User: I have an 89-residue minibinder against a DUF4354 family protein from the Brucella/Ochrobactrum group.

Target: MYKKYFIATFVAFSSLAMAQASYAETASTNDLMIIATPKTQSATSSGYKVFFSQTFDIGVANTGATDINLDKVCFIALGDKGKTFNADTIDQKLTSGLLKSGESVKGFAAFAGSDKSIYDVRIVKASESCK

Starting binder: NNPNAVWTKKDKELLKEIVKIMLKPSSASEIMEKILKVTKKLGIGDLILISEIDPEGIKTVNLIFKTDGQEKQILIKAKGGKILYLYPN

Computed backbone of the complex, before any changes:
Amino acid sequence: MYKKYFIATFVAFSSLAMAQASYAETASTNDLMIIATPKTQSATSSGYKVFFSQTFDIGVANTGATDINLDKVCFIALGDKGKTFNADTIDQKLTSGLLKSGESVKGFAAFAGSDKSIYDVRIVKASESCK
Amino acid sequence: NNPNAVWTKKDKELLKEIVKIMLKPSSASEIMEKILKVTKKLGIGDLILISEIDPEGIKTVNLIFKTDGQEKQILIKAKGGKILYLYPN
Repeated sequence: MYKKYFIATFVAFSSLAMAQASYAETASTNDLMIIATPKTQSATSSGYKVFFSQTFDIGVANTGATDINLDKVCFIALGDKGKTFNADTIDQKLTSGLLKSGESVKGFAAFAGSDKSIYDVRIVKASESCK
Repeated sequence: NNPNAVWTKKDKELLKEIVKIMLKPSSASEIMEKILKVTKKLGIGDLILISEIDPEGIKTVNLIFKTDGQEKQILIKAKGGKILYLYPN
């Protein structure tokens, strides 16, 4: 019956704290290996508002032991100084259905921002908390 | 795009300036900024402007704008100081 905050090394604490603390970083999205290849840079102006977009070819592989439900996954582009960019357009193959252990899927994504810093982004991560 | 639109002297000047911009090395945002300066100088504020560069370095500008109550389009593709496609031609 011990939750993880007791010395009791045991069992409800079966997946004992040490091992499970380690595995907290292996949440389902952490098992996704993502390769993002930048493709097209664009800039759009409408009504004097300007936004900037970067398109990527995205490859996603499930390197974990369990299947991952992509319905719960979104993708975030990471810029400098902790800046993030949400997807403006994303291929449904990347965000729907079950990705079995050892499988991969490919698609495109476009990320937009209010300044040119989106053009410098090279990292795209999966998240379960961007909805 | 209105193929029956009447192109004014101002519209033709806009096209000439955009061609000059497209022939120079520039990023998509630099192209955007330069074209928007020209549109402001010419008093053209009713527009949608898209500027993009693909991985092969092909630059595309698509400008839809309205002058004298008529909608017009400029579409240009360029690479390496050379125009690959020009509308209107």

How does the binder sit?

Advisor: Every structure and outcome here is a computer prediction, not a measurement. The binder's first strand pairs with a target strand: L49, S51 and I53 make backbone hydrogen bonds with target S45, A43 and Q41, while I50, E52 and the loop residue P55 rest against target T44, S42 and K39. The binder's second helix lies alongside. Its A28 meets target Q41 and S42, S29 meets target F52 and K116, M32 covers target A43, T44 and S45, and L36 reaches target S45.

User: Taking the best design so far as the incumbent in each round, what do M32→L and L49→K do?

Advisor: M32 lies across target A43 to S45, and L49 pairs with target S45. The modelled interface deteriorates sharply, leaving no reliable binding pose. Leucine may fit differently, or lysine may unsettle the strand, but their effects cannot be separated.

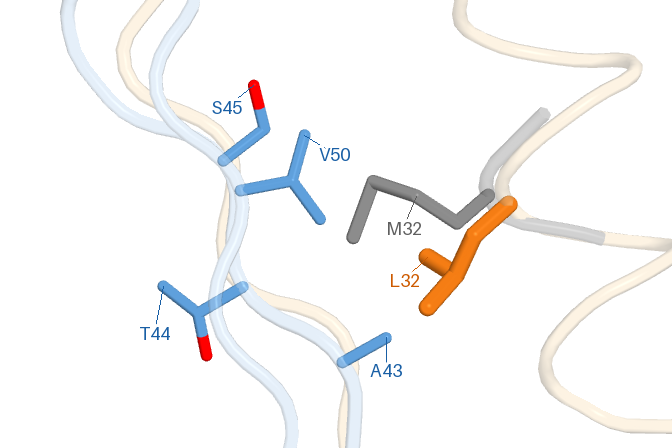
M32→L laid onto the earlier pose, with the old side chain gray, the new one orange, and target A43, T44, S45 and V50 blue. In every panel, a dashed line is a polar contact in that particular model; a bond that most other predictions lack is treated as absent in the text.

User: What about M32→Q with G45→F?

Advisor: M32 covers the target strand, while binder G45, in a loop, has no consistent contact. The pair comes out behind in the prediction, and its placement is uncertain. Glutamine may sacrifice nonpolar packing, or the loop may need glycine's flexibility.

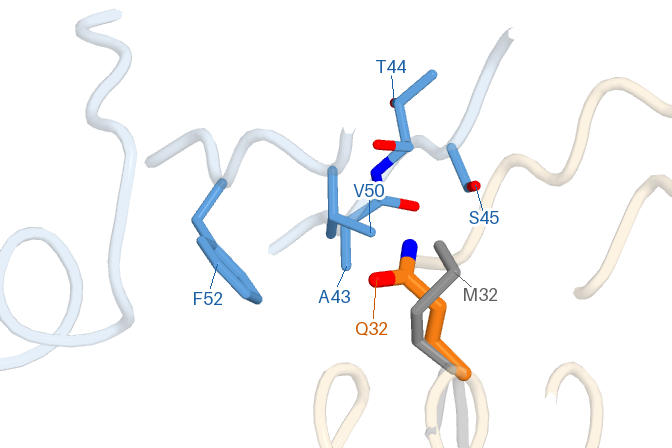
M32→Q on the earlier pose, with target A43, T44, S45, V50 and F52.

User: And M32→I with L47→H?

Advisor: M32 sits on target A43 to S45, and L47, on the first strand, only grazes target S45, S46 and G47. The modelled interface improves, making this the incumbent. I32 keeps methionine's contacts and adds target V50. H47 hydrogen-bonds to target S45 and the backbone of G47, and leans on target Y48, which binder L36, T39 and K40 now also engage. Branched packing and longer strand pairing may both contribute.

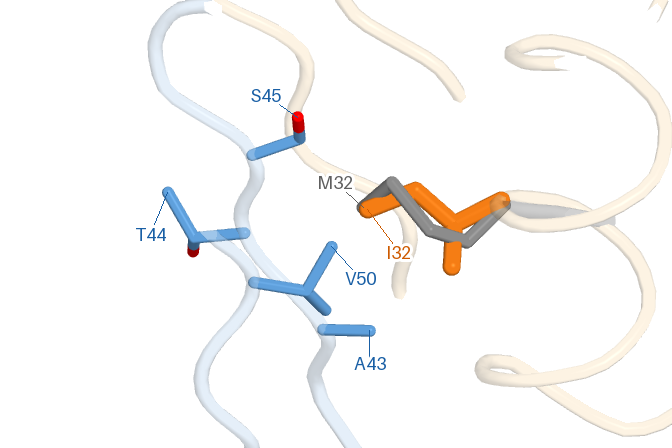
M32→I beside target A43, T44, S45 and V50.

User: From there, H47→E and I53→H?

Advisor: H47 engages target S45, G47 and Y48, and I53 pairs with target Q41. Predicted affinity decreases. The binder shifts, with E47 pairing to target S45, H53 resting on target T40, and A28 losing its contacts. Altering both ends of the strand seems to disturb its alignment.

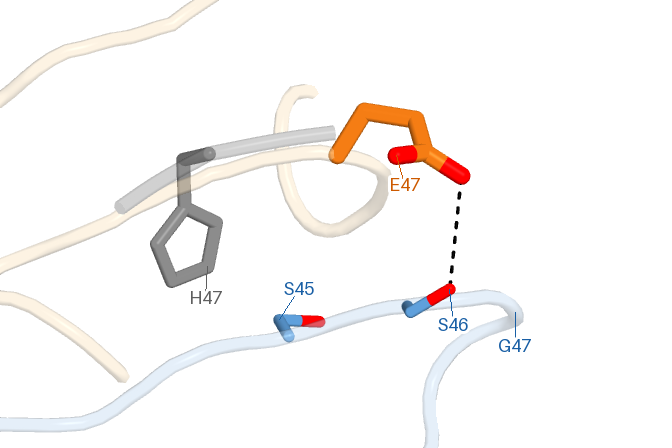
H47→E with target S45, S46 and G47, the old binder laid onto the new pose.

User: How do T39→F and H47→N fare?

Advisor: Binder T39 hydrogen-bonds to target Y48, and H47 touches that ring as well as target S45 and G47. This variant falls far behind in the prediction, with no dependable placement. Phenylalanine lacks threonine's hydroxyl and might crowd the tyrosine, though asparagine could also matter.

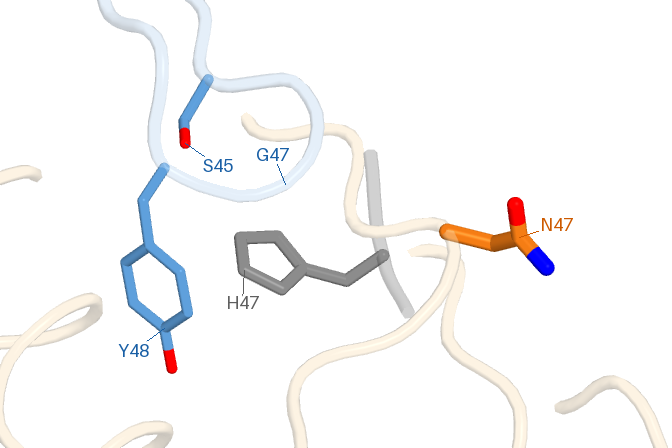
H47→N on the earlier pose, with target S45, G47 and Y48.

User: What happens with A28→M and I53→H?

Advisor: A28 nestles against target Q41 and S42, and I53 pairs with that Q41. The modelled interface deteriorates. In a shifted pose, M28 only brushes target Q41, while H53 bonds to target K39 and Q41 and touches P38. Binder E33 gains a salt bridge to target K116, but S29 loses its packing. The bulkier residues may push the binder out of place.

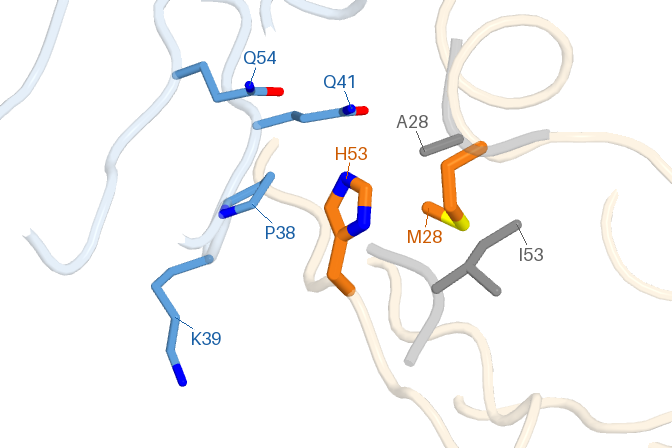
I53→H and A28→M with target P38, K39, Q41 and Q54, the old binder laid onto the new pose.

User: And S27→D with L36→Y?

Advisor: S27, in a loop, skims target Q41, and L36 rests on target S45 and Y48. Predicted affinity decreases steeply, and no trustworthy pose emerges. Tyrosine may be too large here, or aspartate's charge unwelcome.

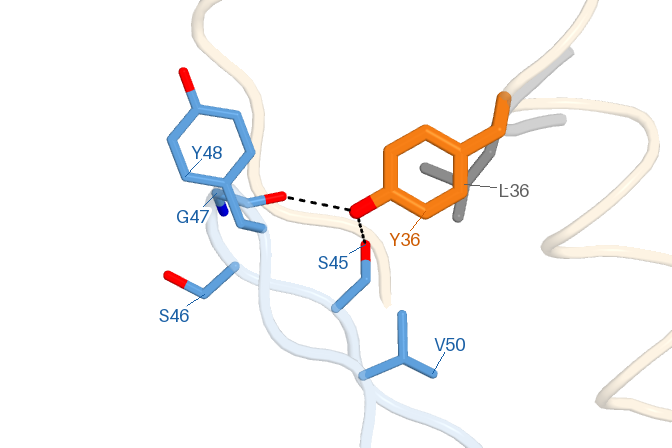
L36→Y near target S45, S46, G47, Y48 and V50.

User: What about A28→L with I32→R?

Advisor: A28 touches target Q41 and S42, and I32 covers target A43 to S45 and V50. The prediction puts this pair far behind and cannot place it reliably. Both substitutions enlarge the helix's contact face, and arginine probably brings a charge into a partly nonpolar patch.

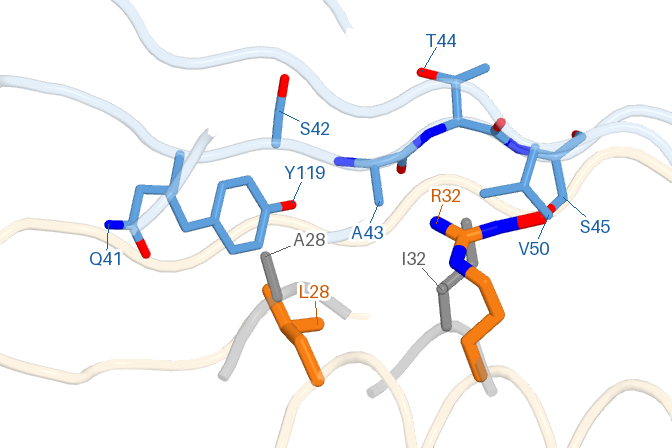
I32→R and A28→L with target Q41 to S45, V50 and Y119.

User: Along the strand, S51→Y and I53→T?

Advisor: S51 and I53 pair with target A43 and Q41 respectively. Predicted affinity decreases. The binder docks differently, with Y51 now pairing to target Q41 and T53 making no lasting contact. Side chains apparently influence strand register even when the backbone makes the bonds.

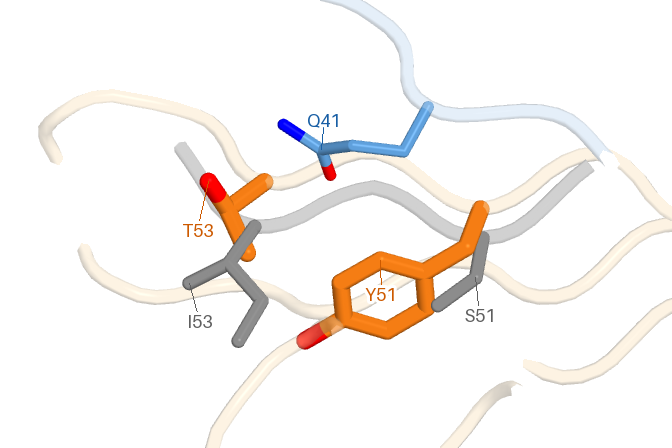
S51→Y and I53→T with target Q41, the old binder laid onto the new pose.

User: How about L36→K and I50→M?

Advisor: L36 lies against target S45 and Y48, while I50 has only glancing contact with target S42 to T44. The modelled interface deteriorates greatly. K36 meets target V50 instead, M50 stays marginal, and binder T39 loses its bond to target Y48. Disrupted packing around that tyrosine is a plausible cause.

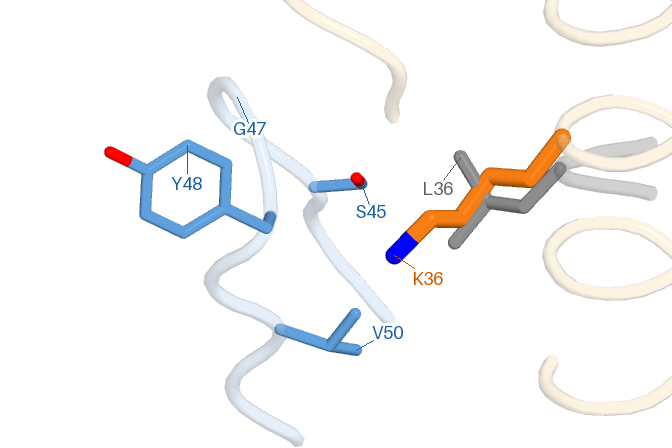
L36→K among target S45, G47, Y48 and V50.

User: What do I32→N and I53→V do?

Advisor: I32 covers target A43 to S45 and V50, and I53 pairs with target Q41. This design comes out ahead in the prediction and becomes the incumbent, retaining H47. N32 touches target A43 and hydrogen-bonds to S45, while V53 preserves the pairing. A short amide may suit this hydroxyl-rich strand, though valine could share the credit. The gain comes despite binder T39 and K40 losing their bonds to target Y48, and A28 its contact with target Q41.

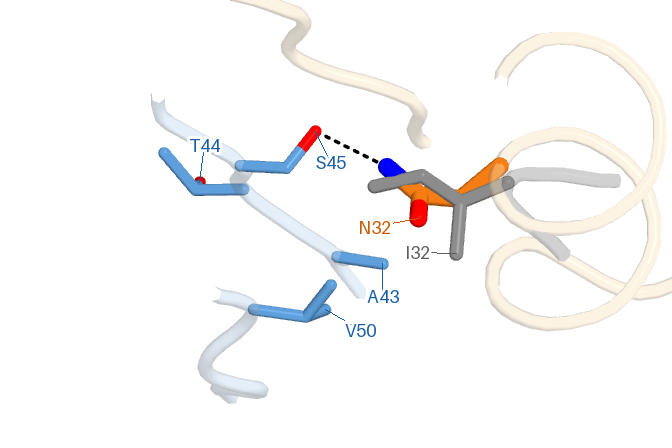
I32→N beside target A43, T44, S45 and V50.

User: On that design, A28→L and L49→D?

Advisor: A28 now touches target S42, and L49 pairs with target S45. There is a large decrease in predicted affinity, with no settled pose. Leucine may crowd the helix contact, and aspartate is generally a poor strand former.

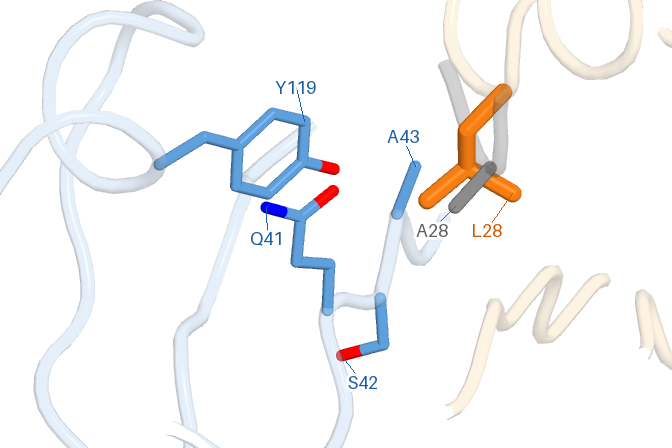
A28→L near target Q41, S42, A43 and Y119.

User: And A28→V with I50→T?

Advisor: A28 rests on target S42, and I50 grazes target A43 and T44. The variant comes out behind in the prediction. V28 reaches target Q41, S42 and Y119, and T50 remains peripheral, but S29 loses target F52 and K116. Even modest bulk at binder position 28 may lever its neighbour away.

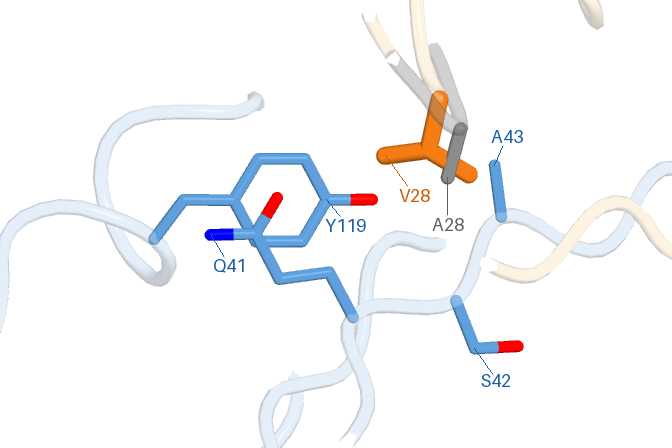
A28→V near target Q41, S42, A43 and Y119.

User: What about N32→E with L49→Y?

Advisor: N32 touches target A43, and both old residues bond to target S45. The modelled interface deteriorates severely, and the binder's position becomes uncertain. Glutamate may be costly to bury, although tyrosine's bulk could also be responsible.

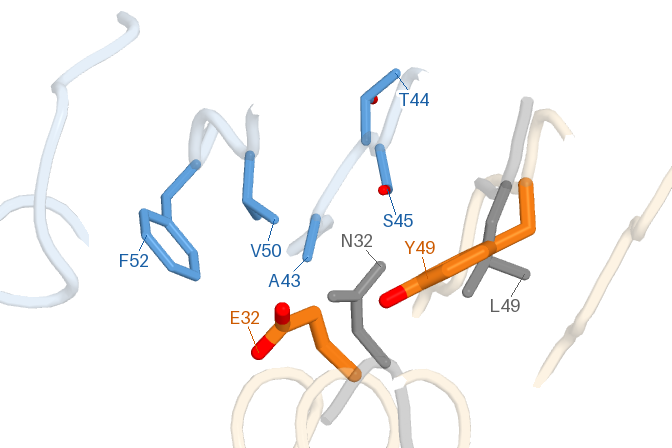
N32→E and L49→Y with target A43, T44, S45, V50 and F52.

User: How do L36→S and H47→N compare?

Advisor: L36 contacts target S45 and Y48, while H47 bonds to target G47 and touches Y48. Predicted affinity is essentially unchanged, so the incumbent stays. Both new residues only skim the target, while N32 gains a bond to the backbone of target A43. That may compensate, but the contacts do not fully explain the tie.

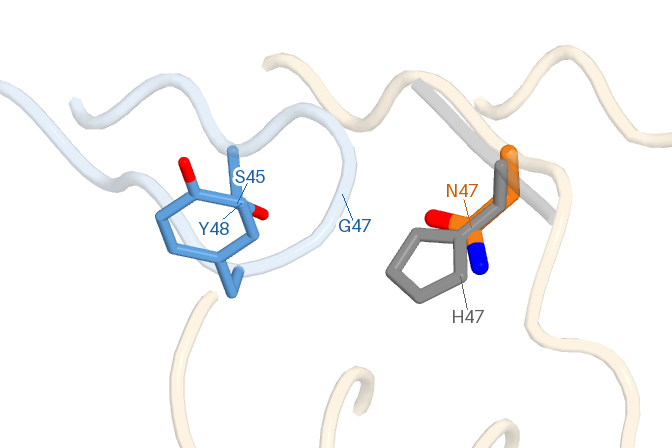
H47→N beside target S45, G47 and Y48.

User: And H47→Q with P55→D?

Advisor: H47 engages target G47 and Y48, and P55 rests against target K39. Predicted affinity increases, and both substitutions join the incumbent. Q47 keeps the bonds to target G47 without touching Y48. D55 adds a salt bridge and a backbone hydrogen bond with target K39. Aspartate offers a negative charge and a backbone NH, both absent from proline, which plausibly helps, though its effect is not isolated.

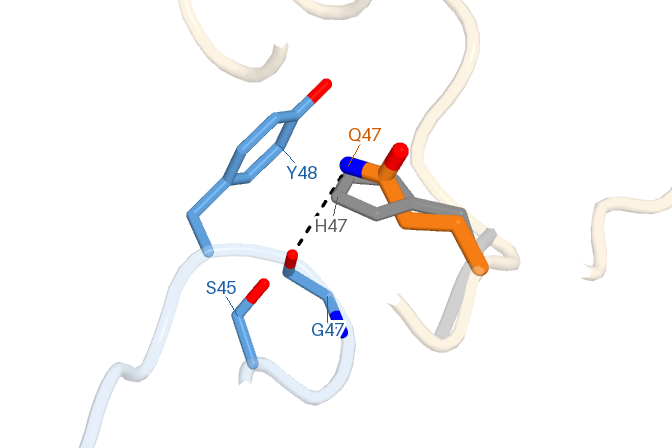
H47→Q beside target S45, G47 and Y48.

User: What happens with V53→H and D55→Y?

Advisor: V53 pairs with target Q41, and D55 holds target K39. The result is far behind in the prediction, without a credible pose. Tyrosine cannot form the salt bridge, and histidine at 53 may disturb the strand, as the earlier shifted poses suggest.

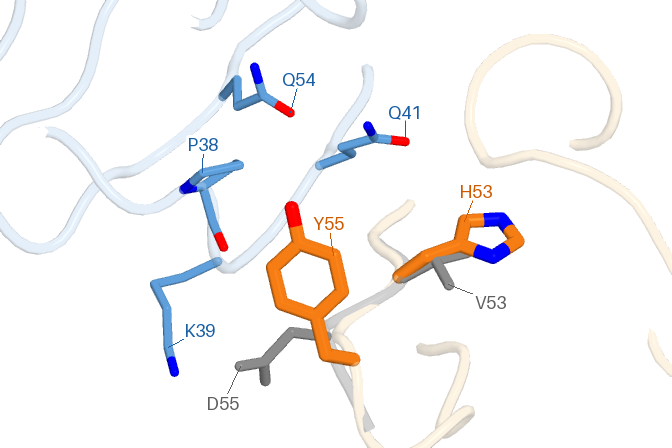
V53→H and D55→Y with target P38, K39, Q41 and Q54.

User: And N32→M with D55→P?

Advisor: N32 hydrogen-bonds to target A43 and S45, and D55 to target K39. With these starting residues restored, predicted affinity decreases sharply and no clear pose remains. Losing polar anchors on both helix and loop is the likely reason.

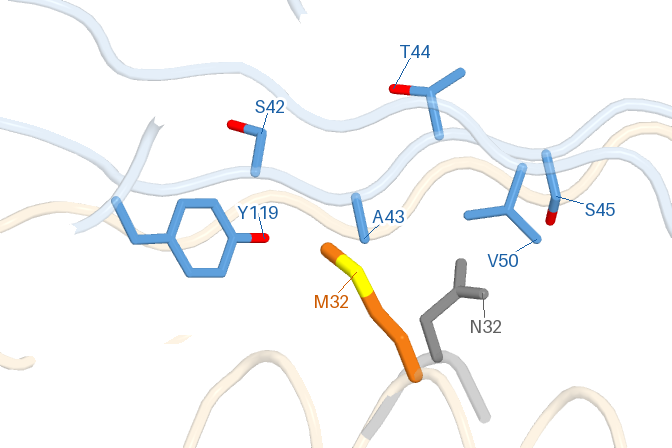
N32→M on the earlier pose, with target S42 to S45, V50 and Y119.

User: Which design is best overall?

Advisor: The incumbent carrying M32→N, L47→Q, I53→V and P55→D comes out far ahead of the start in the prediction, with a confidently modelled interface.

Its sequence: NNPNAVWTKKDKELLKEIVKIMLKPSSASEINEKILKVTKKLGIGDQILISEVDDEGIKTVNLIFKTDGQEKQILIKAKGGKILYLYPN

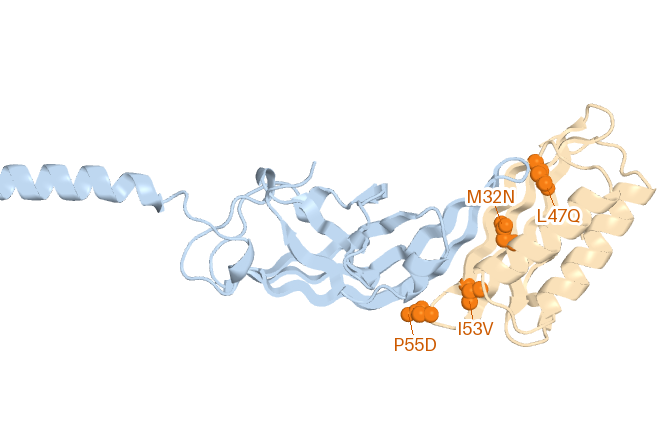
The whole final complex, target pale blue and binder pale orange, with side chains that differ from the start as orange spheres.

User: What does this target want from a binder?

Advisor: The predictions favor an extended backbone pairing, with binder positions 47, 49, 51, 53 and 55 facing target G47, S45, A43, Q41 and K39. Along it, they prefer a neutral polar residue such as glutamine at 47, the original leucine and serine at 49 and 51, valine or isoleucine at 53, and aspartate at 55 to meet the target's lysine. Binder E52 adds a hydrogen bond to target S42.

On the helix, they favor a small alanine at 28, leaving S29 against target F52 and K116, and asparagine at 32 to bond with target A43 and S45. Leucine at 36 fits against target Y48, though serine is tolerated in one combination.

They disfavor bulk at binder position 28, charge at 32 or 49, lysine or tyrosine at 36, histidine at 53, and changes that shift the strand register. Because every round pairs substitutions, these preferences for single positions remain inferences.